# Antibody substitutions against an AP2-like integrase N-terminal domain

The target is an AP2-like integrase N-terminal domain-containing protein from Candidatus Saccharibacteria: MAYIRKFKTGSDATGVQVCYKERGKVVRTVHVGSAKTEKGITKLLKKAQAIIDEEKTPMFNLDKFNG

The starting antibody Fv is: VH: QVQLVQSGPEVKKPGASVKVSCKASGYNIREHETSWVRQAPGQGLEWLGWIFPIPRQTNYAQKFQGRVTMTTDTSTSTASMELRSLRSDDTAVYYCARNFIDKYLDPDGRPIEGESPWGQGTLVTVSS VL: DIQMTQSPVSLSASVGDRVTITCRASQSVDDELNWYQQKPGRAPKLLIYYADDLATGGPSRFSGRGSETEFSLTISSLQPEDFATYYCQQTDDPPWTFGQGTKLEIK

Here is the predicted structure of the unmutated complex.
């Protein structure tokens, strides 16, 4: 299962990651970015959600369609 | 130790394609975005795009739309950029770079250093 | 695309001098502005991010200022190893465009 994680960075920015859990463990972490402004954080949250949605979207496409 | 090592120089004719590879070590390439940037001789830096590997997402500069394809092979920890329909003004050094990460503590309390490593560059020469 | 304009295009200065390079964006990029140093034959190296945060391992003589459309990089006391070309880059909106560069030559 995928979820969005927000955290504080050492530059006092907000970091954004997508985390994937399997069997109660985080098995994969995607670093989306970090930002100091609300506008920047909103952009990263949208990008994180797009990563999650893209993974679900391939389930509706047939196998064998490569980009 | 985080490192990006690129493939060797290429000489191509106009109309051909080139594929530049970038092998990452010291971090998990599937967890990060990789940008590609080029620099023509004596000129400035030009961003081509970035790729996120799984699920695959890309953002290409409009100038390169239709001619560039970026891919990642996570089993070999390698990012690749292919540029098609080459022209003489595509002659440049091509760089891969991991997009910047600010410093932070991961959930296990391990410090992650803030950095944006770049590959050493790959000269692509397009001449007849 | 957001255009980034650097000034000056080149300059010469002496060891110990204070040098300032400017970068102007064609529209606001908030604080999403990086500075890079590139020496001949080498890949660019990140010096400053978020307009004013010094990258890990960067010398403290480098500082950045600015927001929105006007930014500057200052070297407080030039050293011989600072001979390089400096680039700004915005990361607010793709394509993540660079300035044209400023070549700093040490007299």
């Amino acid at each position: 299962m995928a979820y969005i994680r927000k955290f504080k960075t050492g530059s006092d920015a907000t970091g954004v990651q997508v985390c994937y859990k399997e069997r109660g463990k985080v098995v994969r972490t995607v670093h989306v970015g970090s930002a100091k402004t609300e506008k920047g954080i909103t952009k990263l949250l949208k990008k994180a959600q797009a990563i999650i949605d893209e993974e679900k979207t391939p389930m509706f496409n047939l196998d064998k369609f490569n980009g | 130790q985080v490192q990006l090592v690129q493939s060797g120089p290429e000489v191509k004719k106009p109309g051909a394609s080139v594929k530049v590879s970038c092998k990452a070590s010291g971090y998990n390439i599937r967890e990060h975005e990789t940008s590609w940037v080029r620099q023509a001789p004596g000129q400035g830096l030009e961003w081509l795009g970035w790729i996120f590997p799984i699920p695959r997402q890309t953002n290409y500069a409009q100038k390169f739309q239709g001619r560039v394809t970026m891919t990642t092979d996570t089993s070999t920890s390698t990012a690749s950029m292919e540029l098609r329909s080459l022209r003489s003004d595509d002659t440049a050094v091509y760089y891969c770079a991991r997009n910047f990460i600010d410093k932070y503590l991961d959930p296990d309390g391990r410090p992650i250093e803030g950095e944006s490593p770049w590959g050493q560059g790959t000269l692509v020469t397009v001449s007849s | 695309d957001i255009q980034m304009t650097q000034s000056p295009v080149s300059l010469s200065a002496s060891v110990g001098d204070r040098v300032t390079i400017t970068c102007r964006a064609s529209q606001s990029v908030d604080d999403e502005l990086n500075w890079y140093q590139q020496k001949p034959g080498r890949a660019p190296k990140l010096l400053i991010y978020y307009a004013d945060d010094l990258a890990t391992g960067g010398p403290s003589r480098f500082s950045g200022r600015g927001s929105e459309t006007e930014f500057s990089l200052t070297i407080s006391s030039l050293q011989p190893e600072d001979f390089a070309t400096y680039y700004c880059q915005q990361t607010d909106d793709p394509p993540w465009t660079f300035g044209q560069g400023t070549k700093l030559e040490i007299k």

Antibody residues are labelled HC (heavy chain) or LC (light chain), and unlabelled residues belong to the target. Numbering runs sequentially along each chain.

The site spans strands bearing Phe7, Gln17 and Arg28 through Ser34, a loop containing Lys36, and a helical face presenting Lys39, Lys43, Lys47 and Ile51. All structures and binding effects here are computed predictions, with no experimental measurement behind them. Each round modifies the reference, the best design so far.

## Round 1

HC E31D + P55A is predicted to improve binding and becomes the reference. In CDR-H1, HC Glu31 packs against Thr29 and shares a backbone hydrogen bond with His31, whereas HC Asp31 forms a salt bridge with Arg28 and contacts Val30. In CDR-H2, HC Ala55 only grazes the helix where proline rested on Ile51, Glu54 and Glu55. The pose also shifts, bringing HC Ile54 onto Val30 and HC Ile51 onto Phe65, so the gain may reflect this broader rearrangement.

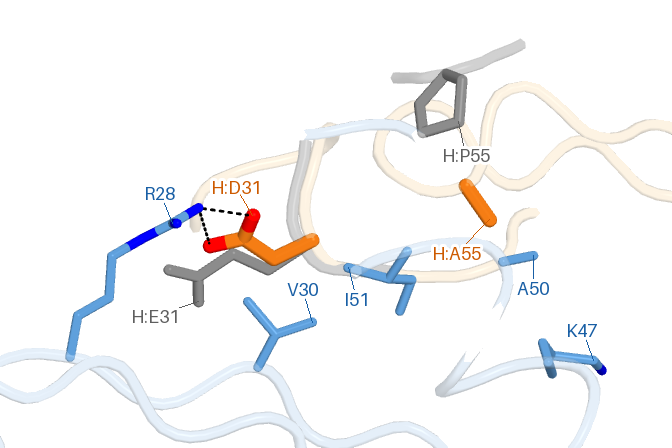
HC E31D + P55A near Arg28, Val30 and Ile51, with the old binder superimposed on the new pose, old side chains gray, new ones orange and target residues blue. Each close-up shows one of several predicted models, with close polar atoms joined by dashes; the text counts only contacts that most of the models share.

## Round 2

HC I54W + R56D is strongly disfavored by the calculation, which cannot place the variant reliably. In the reference, HC Ile54 lies against Val30 and Ile51, and HC Arg56 against Glu54 and Phe65. Tryptophan may crowd the first patch, while aspartate may be repelled by Glu54.

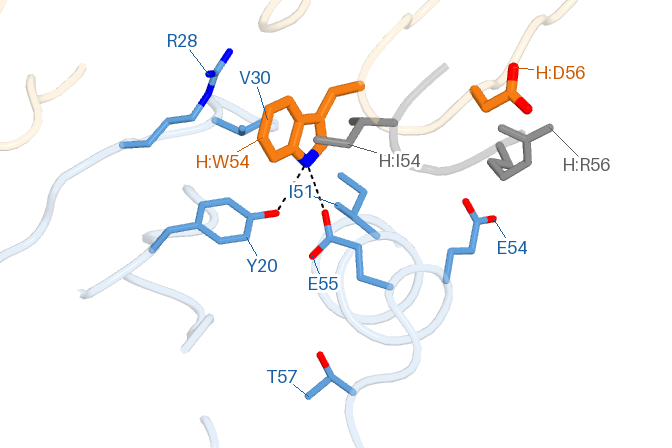
HC I54W + R56D with Val30, Ile51 and Glu54.

## Round 3

HC R30T + P53L + D106N and LC D53G together are predicted to impair binding severely. HC Thr30 removes a positive charge beside Arg28, HC Leu53 packs more closely on Phe65 than proline, and HC Asn106 gains a hydrogen bond to Gln17. However, LC Gly53 gives up a salt bridge to Lys36, and framework HC Thr72 loses its backbone hydrogen bond with Phe65. These losses plausibly outweigh the gains.

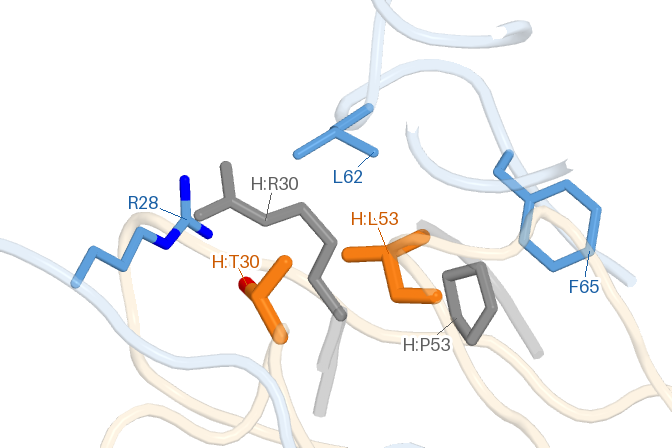
HC R30T + P53L with Arg28, Leu62 and Phe65.

## Round 4

With HC E33W + I51Y + Y104N and LC D31Q, the antibody is far less likely to bind, by the model. No dependable pose emerges. The replaced residues supply a salt bridge from HC Glu33 to Lys47 and packing from HC Ile51 on Phe65, HC Tyr104 on His31 and LC Asp31 on Lys36. Removing both acids facing lysines is one possible cause.

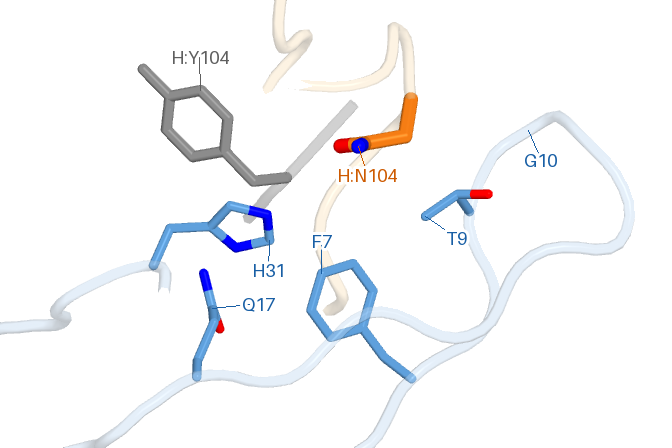
HC Y104N, superimposed on the reference pose, near Phe7, Gln17 and His31.

## Round 5

HC K103E with LC A55Q is predicted to be neutral, so the reference stands. In CDR-H3, HC Glu103 hydrogen-bonds to the Gly10 backbone, which lysine only brushes. LC position 55 makes no lasting contact either way. Elsewhere, HC Ile101 leaves Gly33 and LC Asp52 loses a salt bridge to Lys36, perhaps offsetting the new bond.

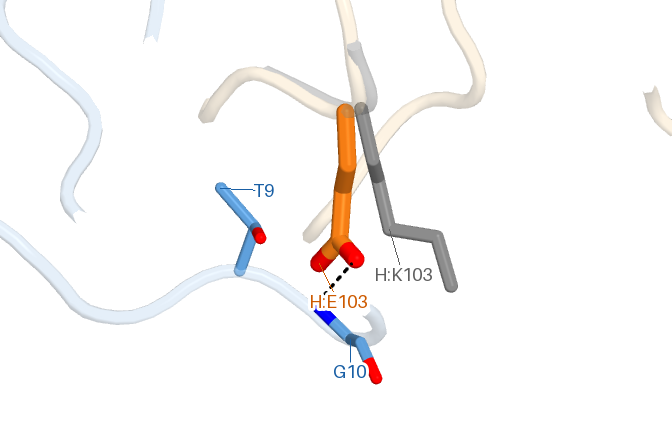
HC K103E beside Thr9 and Gly10.

## Round 6

The calculation is indifferent to HC A55I + Y104Q + L105I combined with LC Y50E, and the reference is kept. HC Ile55 adds packing on Ala50 and Ile51. HC Gln104 trades ring packing on His31 for hydrogen bonds to His31 and Gln17 and contact with Phe7. Meanwhile, HC Ile105 loses leucine's Phe7 packing and backbone bonds to Gln17 and Thr29. LC Glu50 retains a Ser34 hydrogen bond but lacks tyrosine's packing on Ala13 and Lys36. Gains and losses appear to cancel.

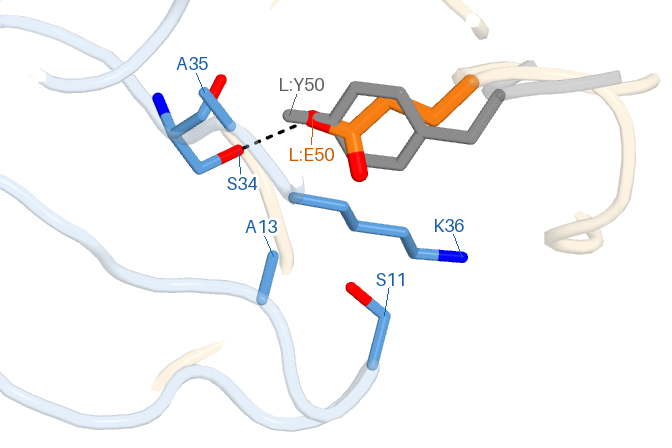
LC Y50E among Ala13, Ser34, Ala35 and Lys36.

## Round 7

HC D31S + F52L is predicted to be deleterious and is dropped. HC Ser31 still touches Val30 but cannot form the Arg28 salt bridge. HC Leu52 keeps Lys47 contact but misses Ile51, which the larger phenylalanine reaches. LC Asp30 also loses its bridge to Lys39. The acid, the aromatic ring or both may matter.

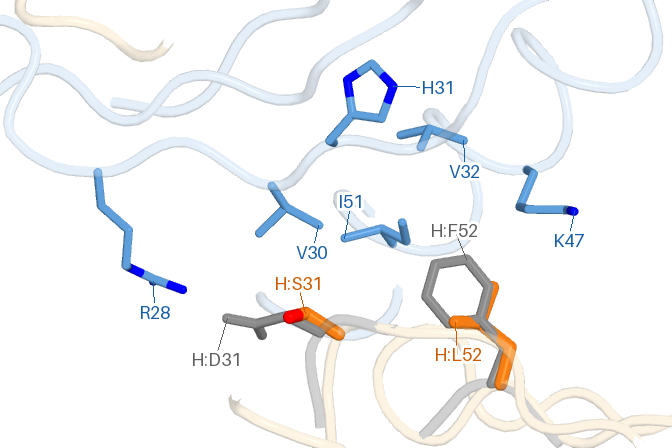
HC D31S + F52L with Arg28, Val30, Lys47 and Ile51.

## Round 8

HC Y104F with LC D30S leaves predicted binding about the same, and neither is retained. HC Phe104 packs on His31 as tyrosine does, suggesting that the hydroxyl is dispensable. In CDR-L1, LC Ser30 gives up the Lys39 salt bridge and most contact with Thr37 at little apparent cost.

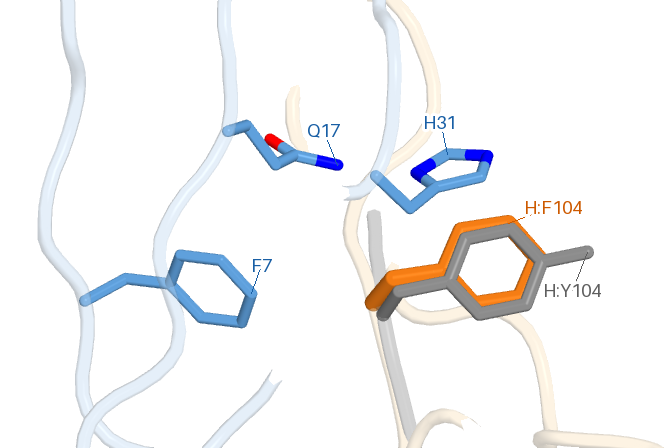
HC Y104F near Phe7, Gln17 and His31.

## Round 9

The calculation favors HC K103E + P107L + P111L with LC P94E, making this the reference. HC Glu103 again bonds to Gly10 and now packs on Thr9. HC Leu107 preserves proline's contacts with Val26, Val27 and Arg28, while HC Leu111 newly reaches Phe7 and Thr9.

In CDR-L3, LC Glu94 replaces a noncontacting proline and pairs with Lys43, and neighboring LC Asp93 gains bridges to Lys39 and Lys43. Although LC Asp30 and Asp52 lose their bridges, added nonpolar coverage and acids facing the basic helix could explain the gain.

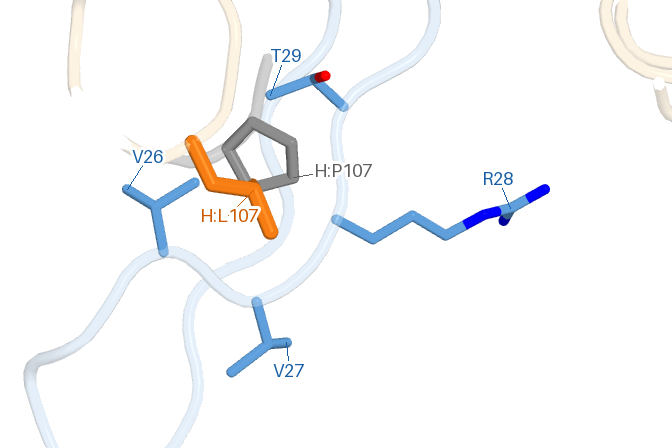
HC P107L alongside Val26, Val27 and Arg28.

## Round 10

A large drop in binding is predicted for HC D31E + Y104L + L107S with LC Y49G. HC Glu31 preserves the Arg28 and Val30 contacts, and HC Leu104 still meets His31, but the small HC Ser107 only skims the strand that leucine covers. LC Gly49 removes a framework ring that lightly touches Ser11. Adjacent LC Tyr50 loses Ala13 packing and hydrogen bonds to Ser34 and Ala35, so the missing ring may have supported CDR-L2.

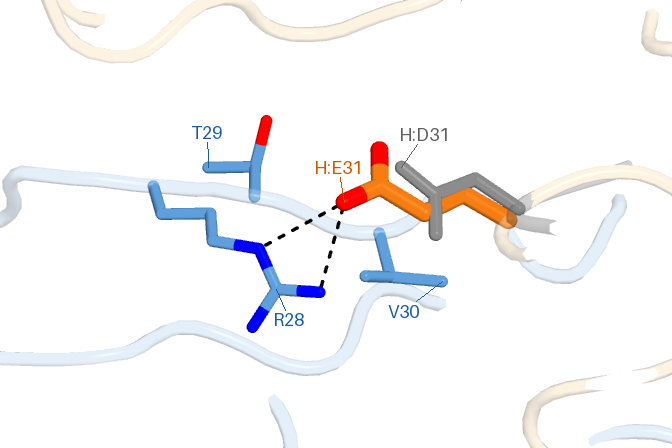
HC D31E beside Arg28, Thr29 and Val30.

## Round 11

HC D31E + L107P + L111Y with LC E94Y is predicted to be neutral and is not adopted. HC Glu31 again keeps the Arg28 bridge, so either acid seems workable. HC Pro107 leaves Val26 through Arg28, HC Tyr111 leaves Phe7 and Thr9, and LC Tyr94 loses the Lys43 bridge. Both LC Asp93 bridges also disappear. The contacts do not explain why this costs so little, which cautions against treating those gained in round 9 as essential.

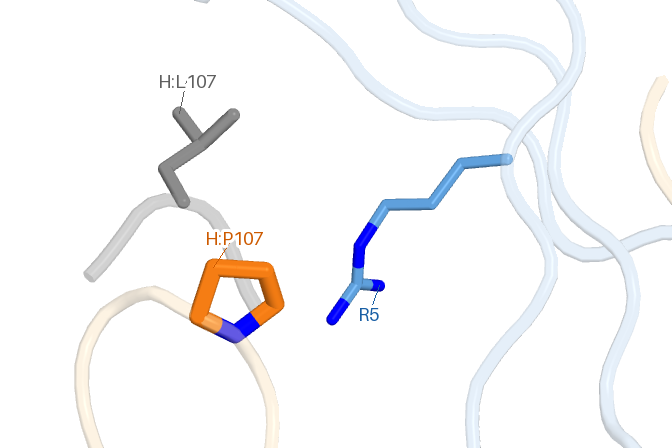
HC L107P near Arg5, with the old binder superimposed on the new pose.

## Round 12

For HC N99K with LC T91L, the model finds no appreciable change, and the reference remains. HC Lys99 reaches the Val32 backbone with a hydrogen bond that asparagine lacks, but brings positive charge close to Lys47. These effects may balance. LC position 91 has no persistent target contact before or after.

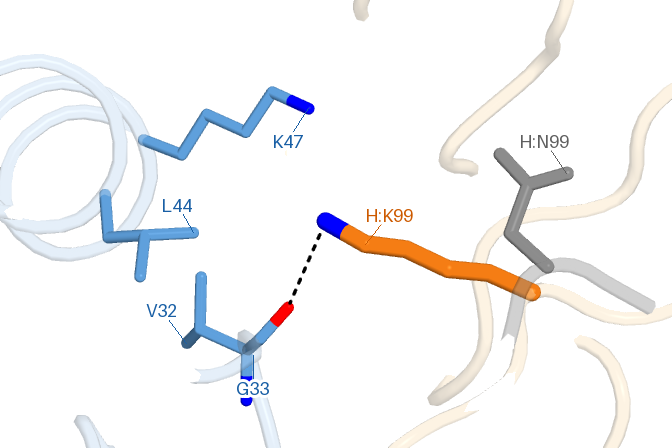
HC N99K near Val32, Gly33 and Lys47.

## Round 13

HC I54W + L105Y + L107D with LC D31Q is predicted to be highly deleterious. HC Trp54 hydrogen-bonds to Tyr20 and packs widely but loses Ile51. HC Tyr105 keeps leucine's contacts, HC Asp107 exchanges valine packing for hydrogen bonds to Thr29, and LC Gln31 loosens contact with Lys36. HC Arg56 also leaves Glu54, and HC Leu111 leaves Phe7 and Thr9. Both variants containing HC Trp54 fare poorly, as do both with LC Gln31, though neither substitution appears alone.

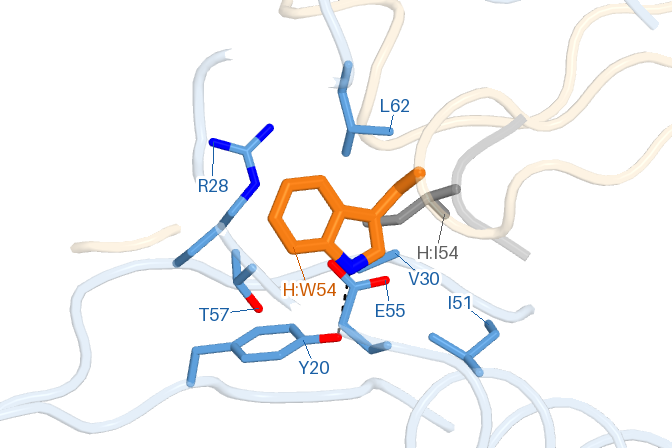
HC I54W among Tyr20, Arg28, Val30 and Ile51.

## Round 14

The model makes HC D31R + A55G + I101P + L105F much less likely to bind and finds no trustworthy pose. HC Arg31 would put like charge opposite Arg28, and HC Gly55 removes a methyl group near the helix. HC Pro101 could distort CDR-H3 where isoleucine packs on His31 and Gly33. HC Phe105 replaces the leucine on Arg5 and Phe7. The individual effects cannot be separated.

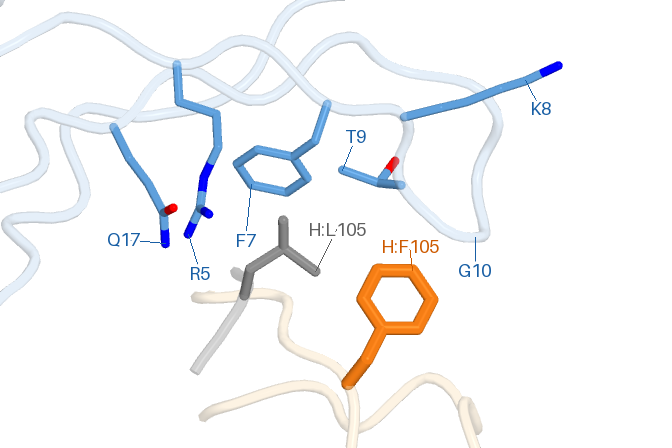
HC L105F, superimposed on the reference pose, near Arg5, Phe7 and Gln17.

## Round 15

HC F52Y + N99K + E113K with LC D52S is predicted to be beneficial and becomes the reference. HC Tyr52 preserves aromatic packing on Lys47 and Ile51, and HC Lys99 again bonds to Val32 while sitting near Lys47. HC position 113 stays off the target, and LC Ser52 loses a faint Lys36 contact. Hydrogen bonds from HC Asp102 to Thr9 and LC Tyr50 to the Ser34 side chain disappear. These contacts offer no clear explanation for the gain.

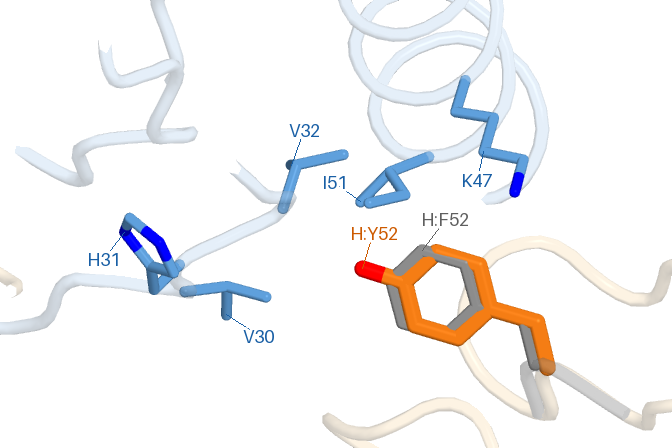
HC F52Y with Val30, Lys47 and Ile51.

## Round 16

HC I51Y + K99W + I101Y + L111I is predicted to impair binding substantially and is discarded. All four positions lose their contacts, respectively with Phe65, Val32, His31 and the Phe7–Thr9 patch. Framework hydrogen bonds from HC Tyr60 to Gly67 and HC Thr74 to Asp63 also vanish. Three bulky aromatic substitutions may disturb the loops enough to unseat the target's C-terminal segment.

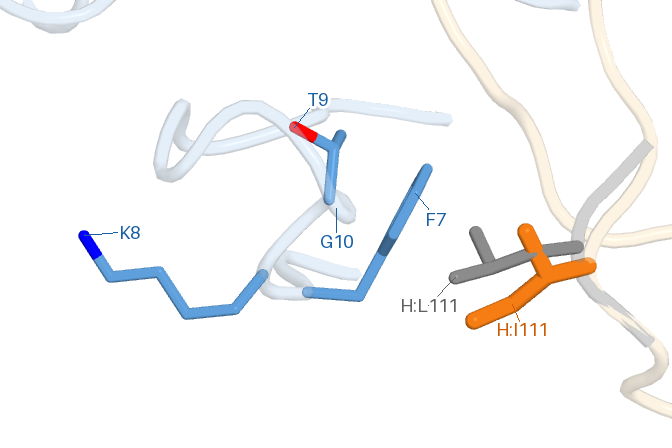
HC L111I near Phe7, Thr9 and Gly10.

## What the predictions favor

The best design comes from round 15, with a confidently modelled interface and much better predicted binding than the start. It carries HC E31D + F52Y + P55A + N99K + K103E + P107L + P111L + E113K and LC D52S + P94E.

Its sequence is: VH: QVQLVQSGPEVKKPGASVKVSCKASGYNIRDHETSWVRQAPGQGLEWLGWIYPIARQTNYAQKFQGRVTMTTDTSTSTASMELRSLRSDDTAVYYCARKFIDEYLDLDGRLIKGESPWGQGTLVTVSS VL: DIQMTQSPVSLSASVGDRVTITCRASQSVDDELNWYQQKPGRAPKLLIYYASDLATGGPSRFSGRGSETEFSLTISSLQPEDFATYYCQQTDDEPWTFGQGTKLEIK

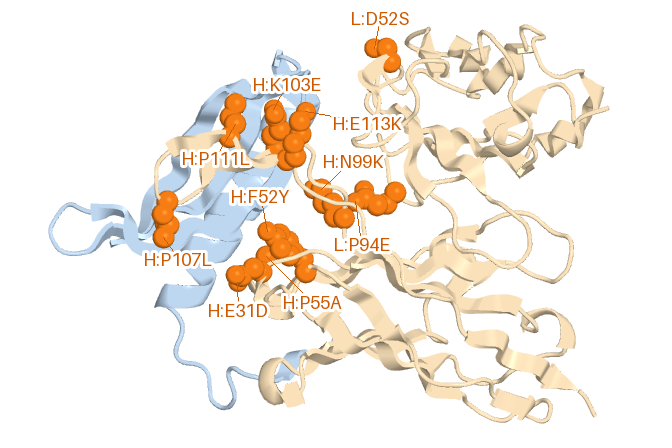
The whole final complex, with the target pale blue, the antibody pale orange and side chains that differ from the start as orange spheres.

The predictions favor acids facing the target's basic residues: HC position 31 at Arg28, HC Glu33 at Lys47, LC Asp53 at Lys36, and CDR-L3 aspartates at Lys39 and Lys43. Some salt bridges, notably that of LC Asp30, appear expendable.

Packing in the favored design comes from an aromatic at HC position 52 over Lys47 and Ile51, HC Ile54 on Val30, HC Ile101 on His31 and LC Tyr50 on Ala13 and Lys36. CDR-H3 leucines cover Phe7 and Val26 through Arg28, with some tolerance for replacement. HC Ile51 and Arg56 rest on Phe65, while the HC framework forms backbone hydrogen bonds with Asp63, Phe65 and Gly67.

The calculations argue against serine or arginine at HC position 31, bulky aromatics at HC positions 51 and 54, small polar residues at HC position 107, and glycine at LC positions 49 and 53. Because every substitution is tested in combination, these preferences remain inferences.